# Editing a nanobody against polynucleotide kinase

The target was a polynucleotide kinase from Pseudomonadaceae, possibly a single domain of the enzyme.

Target sequence: MGKWIGVDLDGTLAESNGKPEGTIGKPLKPMLDRVQEWVQAGQEVRIFTARADSPLERLKIQRWLEKYGLGNLAVTNKKDWEMQELWDDRAIRMKPNKGEPCGECEGKSKFSYSCCY

The site combined the target's helical residues L56, L59, K60, R63, W64, E66 and K67 with a loop from P20 to I24. The binder was a 126-residue nanobody, numbered sequentially rather than by an antibody scheme.

Starting sequence: QVQLVESGGGLVQPGGSLRLSCAASGSDFDVVDMGWYRQAPGKQRELVAHITYNGKTNYADSVKGRFTISRDNAKNTVYLQMNSLKPEDTAVYYCNEGARIYINGRPYFTPDEGSWGQGTQVTVSS

Backbone model:
């Protein structure tokens, strides 16, 4: 069980705007290209999404990944000790061992989930 | 939220034909499996036919050779061509998307219970 990178689906790998609610949007090309490069280099990538609780949603995601050339990636909503990174549009980046968010988020938690540029 | 609208039902004589349509909106249609179900008065809803996202089909024994399921992903629509209709085919017909589940190691196609439409009535009678 090697180290893995978690990638959020809606809003990170797939468009989440301008679509019927609940559907999986088209891939966002910068992130799609990044995941393809990781997979080609042998890096384990898992799709990290709340959708993973539903067998139907897991099947849709698996087929969506195949459709867009990403292969058969694991789909999960659970961390483990081997997760190296999480790529997520709604995350707040914390400075390691400081208990502090990145500079743009410090003191501004009421305003933003996307405080790092 | 998936919304499903069935149409094409009606009254036909035994031996007749009907073609049912099911329009899906709010669906990831090109990556889901679809099924047709029917429910006669006093009976449980039963699977009639299903089709995978890439076109593989399966049928209930009672309709094999008479019914054909198909899909048009460009129109987000699944169809049921019903030929050689019998009085026992009388029912309300529903479509739904579904998933494969395993019970005792055997695969079953199970519908999304949260998204049933109104259905379309098929009546086969002289």
């Amino acid at each position: 069980m090697g180290k893995w990178i978690g990638v959020d689906l809606d809003g990170t790998l797939a468009e989440s705007n301008g679509k019927p609610e609940g559907t999986i949007g088209k891939p966002l090309k910068p992130m799609l290209d990044r995941v393809q490069e990781w997979v080609q280099a042998g890096q384990e990538v898992r799709i990290f999404t709340a959708r993973a609780d539903s067998p139907l949603e897991r099947l849709k995601i698996q087929r969506w990944l195949e459709k867009y050339g990403l292969g058969n990636l694991a789909v999960t909503n659970k961390k483990d000790w081997e997760m190296q990174e999480l790529w997520d549009d709604r995350a707040i980046r914390m400075k390691p061992n400081k208990g502090e968010p990145c500079g743009e988020c410090e003191g501004k938690s009421k305003f933003s989930y996307s405080c790092c540029y | 939220q998936v919304q499903l609208v069935e149409s094409g039902g009606g009254l036909v004589q035994p031996g007749g034909s009907l073609r049912l349509s099911c329009a899906a909106s709010g669906s990831d249609f090109d990556v889901v499996d679809m099924g047709w179900y029917r429910q006669a008065p006093g009976k449980q809803r039963e699977l009639v036919a299903h089709i995978t996202y890439n076109g593989k089909t399966n049928y209930a024994d009672s309709v094999k050779g008479r019914f054909t399921i198909s899909r048009d992903n460009a129109k987000n629509t699944v169809y049921l061509q019903m030929n050689s209709l019998k009085p026992e085919d009388t029912a309300v017909y529903y479509c739904n998307e579904g998933a494969r589940i395993y019970i005792n190691g055997r695969p079953y196609f199970t519908p999304d219970e949260g998204s049933w439409g109104q259905g379309t009535q098929v009546t086969v009678s002289s």

All structures were modeled, and every binding effect is a prediction drawn from them, not a measurement.

## 1. S27E, D33Y, A99V

In the binder's CDR1, S27 grazed target T23 and D33 formed a salt bridge with target R63, while A99 in CDR3 packed against target L56. The mutant showed a predicted loss of affinity. No reliable pose emerged, possibly because tyrosine could not replace the charge pairing.

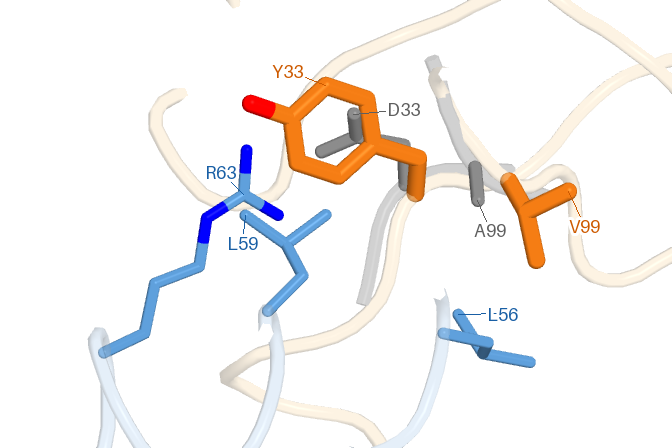
D33Y and A99V are overlaid on the earlier pose near target L56, L59 and R63, with old side chains gray, new ones orange and target residues blue. These views use one predicted model apiece and draw its polar contacts as dashes; some don't hold up in repeat predictions, and the text doesn't count them.

## 2. G26S, D28N, D30N

Binder G26 brushed target P20 and T23. D28 packed against the target's T23, I24 and K60, hydrogen-bonded to the I24 backbone and paired with K60, while D30 paired with target K67. These edits rendered the binder less potent in prediction. Its placement became uncertain, perhaps because amides keep polarity but cannot form salt bridges.

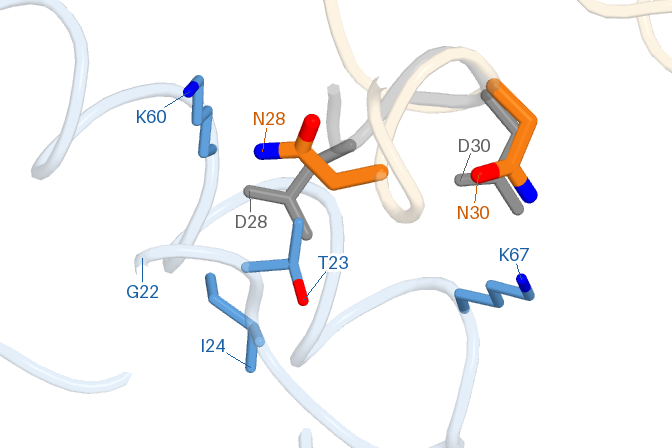
D28N and D30N are overlaid near target T23, I24, K60 and K67.

## 3. D33G, Y53W, D112S

Binder D33 and Y53 (CDR2) both engaged target R63, and D112 (CDR3) lightly touched target L56. Introducing the edits lowered predicted binding. No dependable pose remained, plausibly because both of those R63 partners changed together.

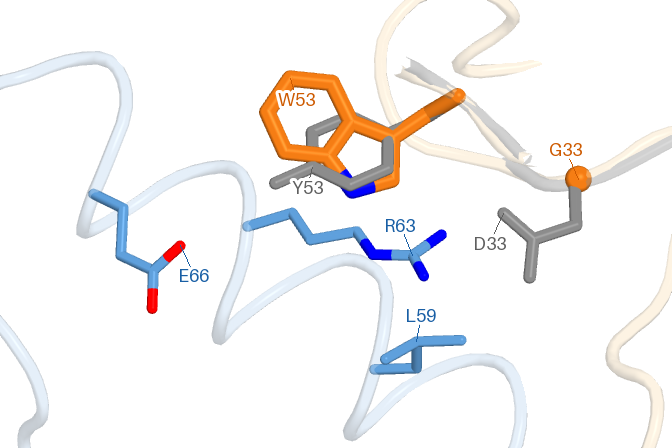
Y53W and D33G are overlaid near target L59, R63 and E66.

## 4. V31L, Y53R, N104G

Binder V31 packed against target K60 and R63, its backbone hydrogen-bonding to R63. Y53 also rested on that arginine, whereas N104 had no stable contact. Predicted affinity fell. The complex was poorly defined, and the new arginine may have repelled target R63.

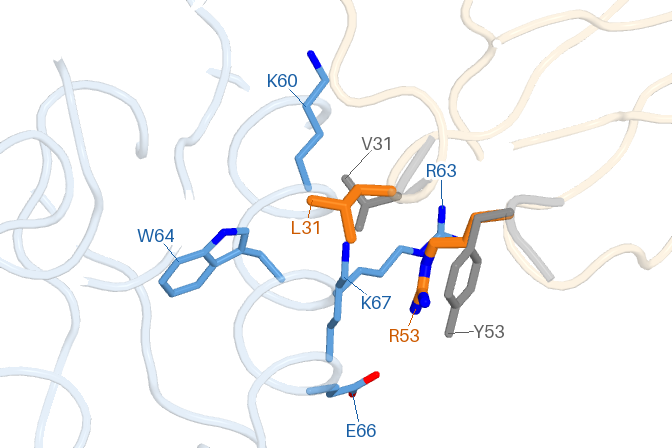
V31L and Y53R are overlaid near target K60, R63 and W64.

## 5. G26Y, D30Q, V31E

Binder G26 bordered the target loop, D30 paired with target K67, and V31 lay against target K60 and R63. The mutant was predicted to bind less potently and had no settled pose. Glutamate at 31 apparently did not compensate for the charge removed at 30, although the bulky Y26 could also have interfered.

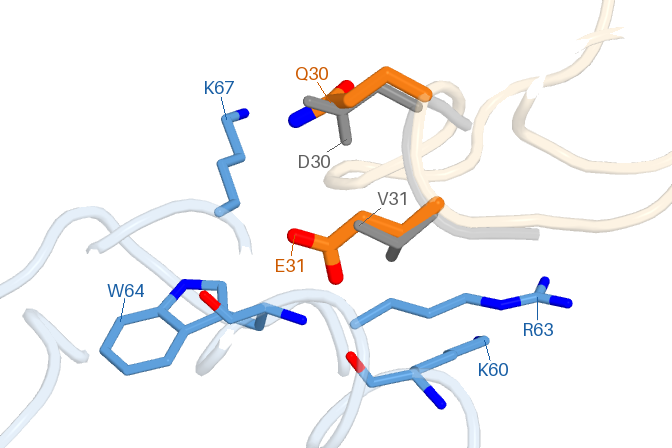
V31E and D30Q are overlaid near target K60, R63 and K67.

## 6. D28R, E97Y, D112F

Binder D28 and E97 (CDR3) both formed salt bridges with target K60, and E97 and D112 touched target L56. The edits were expected to lower binding. No convincing pose appeared, probably reflecting the exchange of acids for a cation and two aromatics at a basic site.

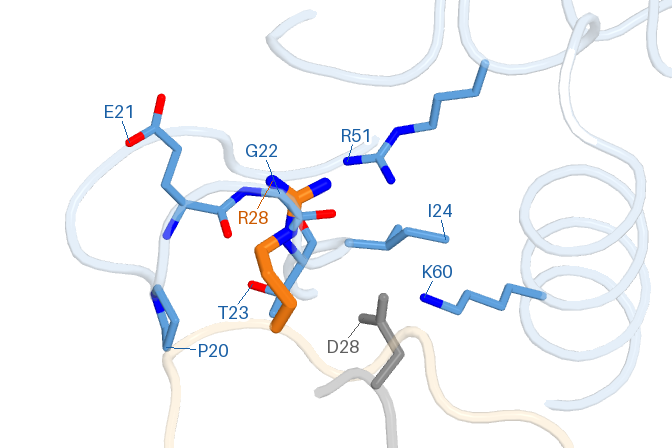
D28R is overlaid near target T23, I24, R51 and K60.

## 7. V32M, D33W, E97L

Binder V32 and E97 contacted target K60, and D33 paired with target R63. The result was a predicted affinity loss. The binder could not be placed reliably, suggesting that hydrophobic bulk was a poor substitute for charge here.

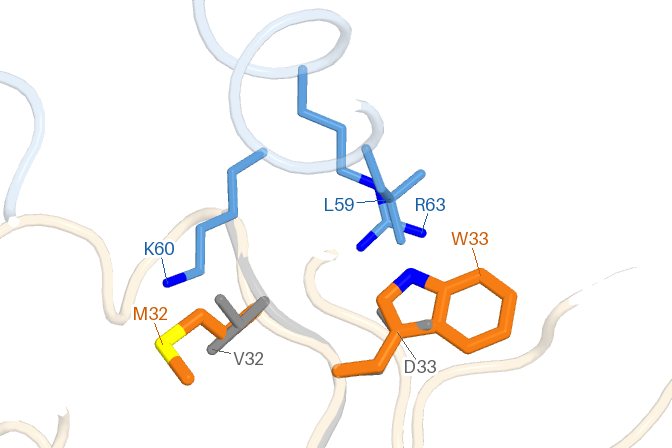
V32M and D33W are overlaid near target L59, K60 and R63.

## 8. G26N, V31K, E97L

Binder G26 skimmed the target loop, while V31 and E97 both met target K60. These edits left the binder less potent in the model. Its pose was unresolved, perhaps because the new lysine faced an already positive surface.

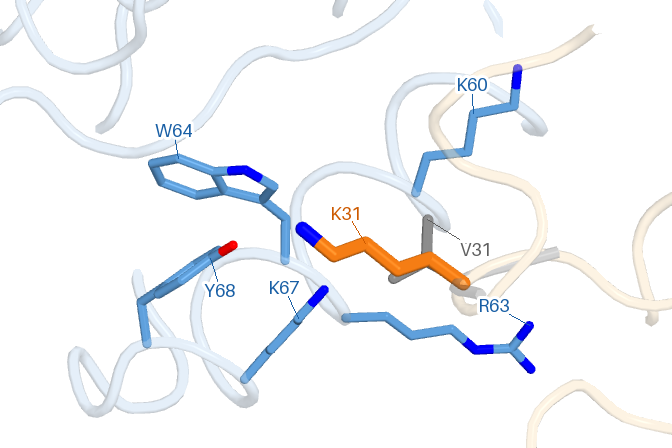
V31K is overlaid near target K60, R63, W64 and K67.

## 9. V31L, D33N, R100M

Binder V31 and D33 engaged target R63, whereas R100 in CDR3 had no lasting contact. Introducing the edits left predicted binding roughly intact, and the starting sequence remained the best design so far.

The pose, however, was different. L31 packed against target K26, P27, K29, L32 and Y68, N33 grazed target G69, and M100 grazed target G69 and G71. Parity therefore did not show that the original site tolerated losing D33.

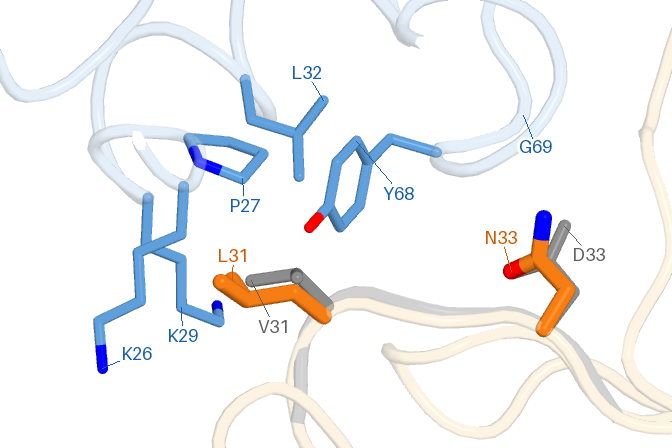
V31L and D33N appear near target K26, P27, K29, L32, Y68 and G69, with the old binder overlaid on the new pose.

## 10. D30E, D33A, Y53F

Binder D30 paired with target K67, while D33 and Y53 contacted target R63. Predicted affinity dropped, and no trustworthy pose was found. D30E preserved charge and Y53F preserved the ring, making D33A the likeliest cause, though it was not isolated.

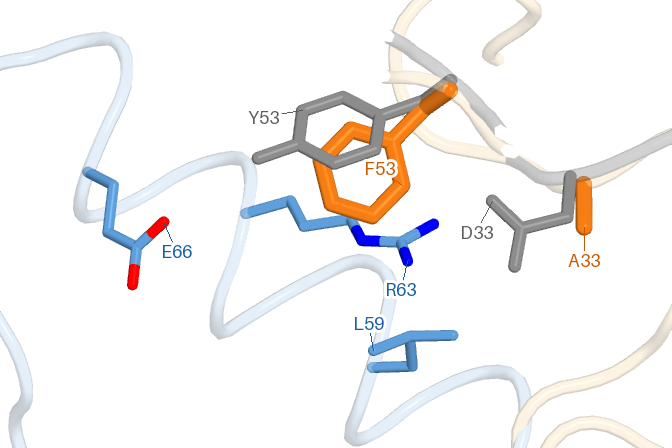
Y53F and D33A are overlaid near target L59, R63 and E66.

## 11. D28L, V31Q, E97L

Binder D28, V31 and E97 all contacted target K60, with D28 also holding the target loop. The edits rendered the binder a weaker predicted partner. Placement was uncertain, consistent with leucine supplying neither a salt bridge nor a side-chain hydrogen bond.

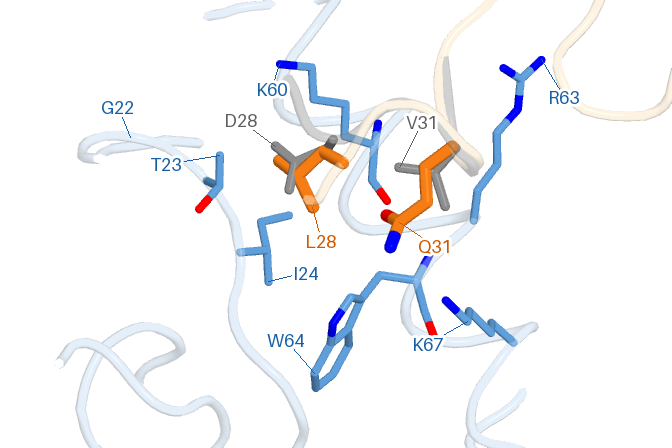
D28L and V31Q are overlaid near target I24, K60 and R63.

## 12. D30A, Y53H, E97S

Binder D30, Y53 and E97 met target K67, R63 and K60, respectively. Introducing the edits reduced computed binding. The model gave no firm pose, perhaps because each of these basic residues had a partner altered.

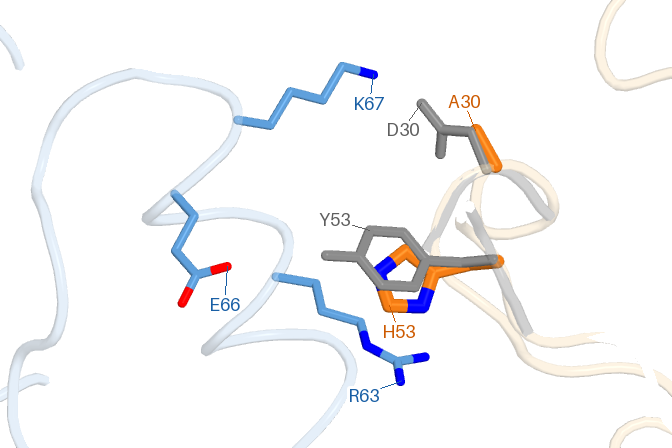
Y53H and D30A are overlaid near target R63, E66 and K67.

## 13. D28N, Y53Q, A99L

Binder D28 linked the target's loop and K60, Y53 lay on target R63, and A99 lay on target L56. The mutant lost predicted affinity and lacked a reliable pose. Lost charge, lost aromatic packing or crowding could each have contributed.

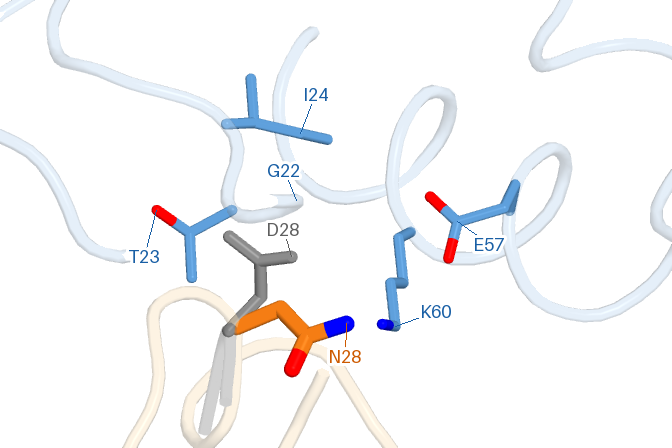
D28N is overlaid near target T23, I24, E57 and K60.

## 14. S27L, V31Y, D33Y

Binder S27 brushed target T23, while V31 and D33 engaged target R63. The edits made the binder less potent by prediction. No clear pose formed, possibly because two tyrosines crowded R63 while removing its acidic partner.

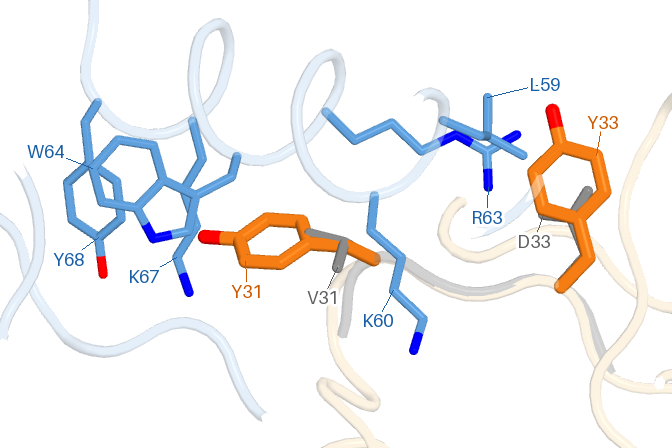
V31Y and D33Y are overlaid near target K60, R63 and W64.

## 15. D30E, D33H, Y53F

The binder positions facing target K67 (D30) and R63 (D33 and Y53) were edited again. Modeled binding declined, with no dependable pose. Histidine, like alanine in mutant 10, lacked a negative charge, but the two shared edits could also have been responsible.

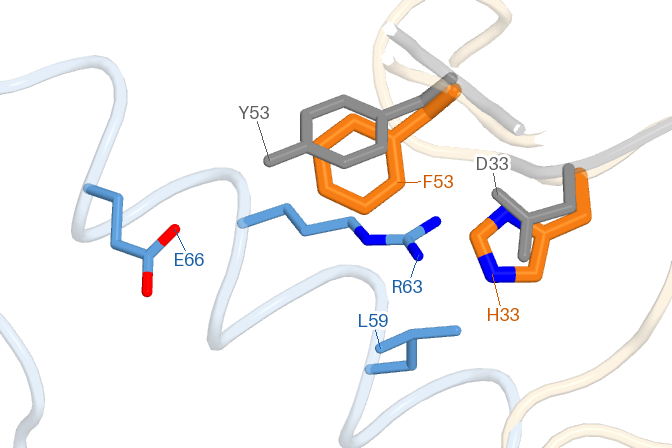
D33H and Y53F are overlaid near target L59, R63 and E66.

## 16. V31L, K56N, D112S

Binder V31 packed against target K60 and R63, binder K56 in CDR2 had no stable contact, and D112 grazed target L56. The mutant gained predicted affinity and became the best design so far, carrying all three edits forward.

The pose shifted. L31 kept the backbone hydrogen bond and packing with target R63 and reached target W64, while N56 and S112 behaved like their predecessors. Binder D28 no longer lay near the like-charged target E57, and binder E97 lost its contacts with target L56 and K60. Leucine's longer hydrophobic side chain plausibly suited the tryptophan, but V31L had brought no gain in mutants 4 and 9, so any benefit depended on context.

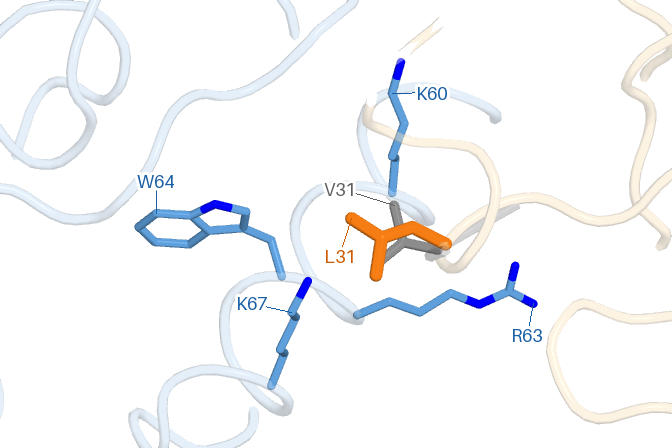
V31L is shown near target K60, R63, W64 and K67.

## 17. D28N, L31N, A99L

In the updated binder, D28 held the target's loop and K60, L31 packed against target R63 and W64, and A99 grazed target L56 and L59. These edits rendered the binder far less potent in prediction and were discarded. No credible pose survived, probably because a salt bridge and hydrophobic packing were disrupted together.

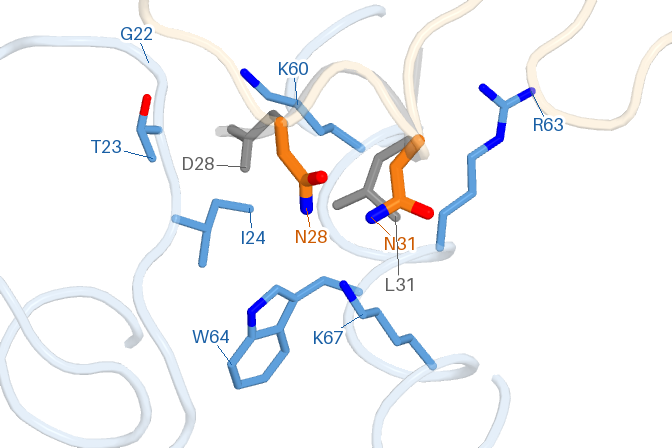
D28N and L31N are overlaid near target I24, K60, R63 and W64.

## 18. R100E, N104G, P111A

In the binder's CDR3, R100 and N104 had no stable contacts, and P111 just reached target L56. Introducing the edits raised predicted binding greatly, and all three were kept.

The pose shifted, yet none of the new residues touched the target consistently, so direct contacts did not explain the gain. A more negative charge or altered loop flexibility may have helped.

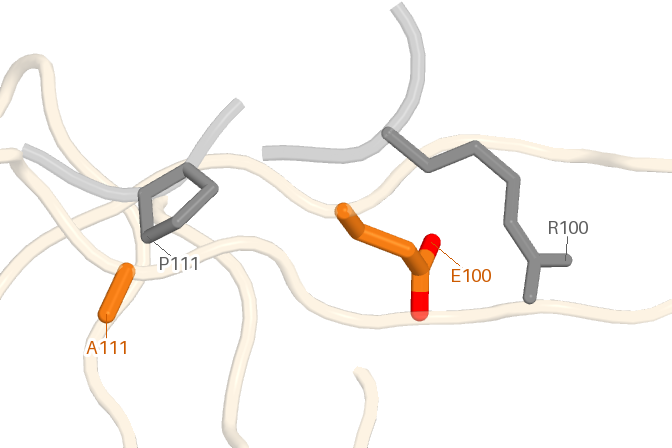
R100E and P111A are shown with no target residue close enough to draw.

## What the target favored

Mutant 18 was the best design overall, with a confidently modeled interface and far stronger predicted binding than the start. It carried V31L, K56N, R100E, N104G, P111A and D112S.

Final sequence: QVQLVESGGGLVQPGGSLRLSCAASGSDFDLVDMGWYRQAPGKQRELVAHITYNGNTNYADSVKGRFTISRDNAKNTVYLQMNSLKPEDTAVYYCNEGAEIYIGGRPYFTASEGSWGQGTQVTVSS

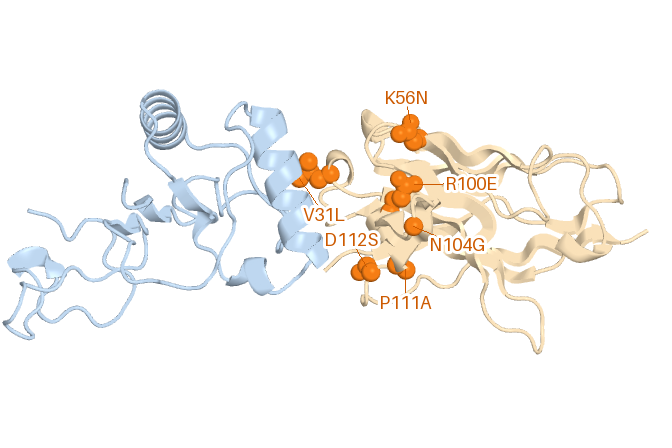
The final complex shows the target in pale blue, the binder in pale orange and side chains changed from the start as orange spheres.

The predictions favored an acidic CDR1 facing the target's basic residues. Binder D28 paired with target K60 and held the loop at T23 and I24, D30 paired with target K67, and D33 paired with target R63. Around these charges, the models favored aliphatic packing from L31 against target K60, R63 and W64 and from V32 against target K60, with aromatic Y53 on target R63. The salt bridge from binder E97 proved dispensable in the models.

The predictions argued against removing the CDR1 aspartates, placing cations opposite the basic patch, or putting polar or aromatic residues at binder position 31. Because every mutant combined edits, these preferences were inferred rather than isolated.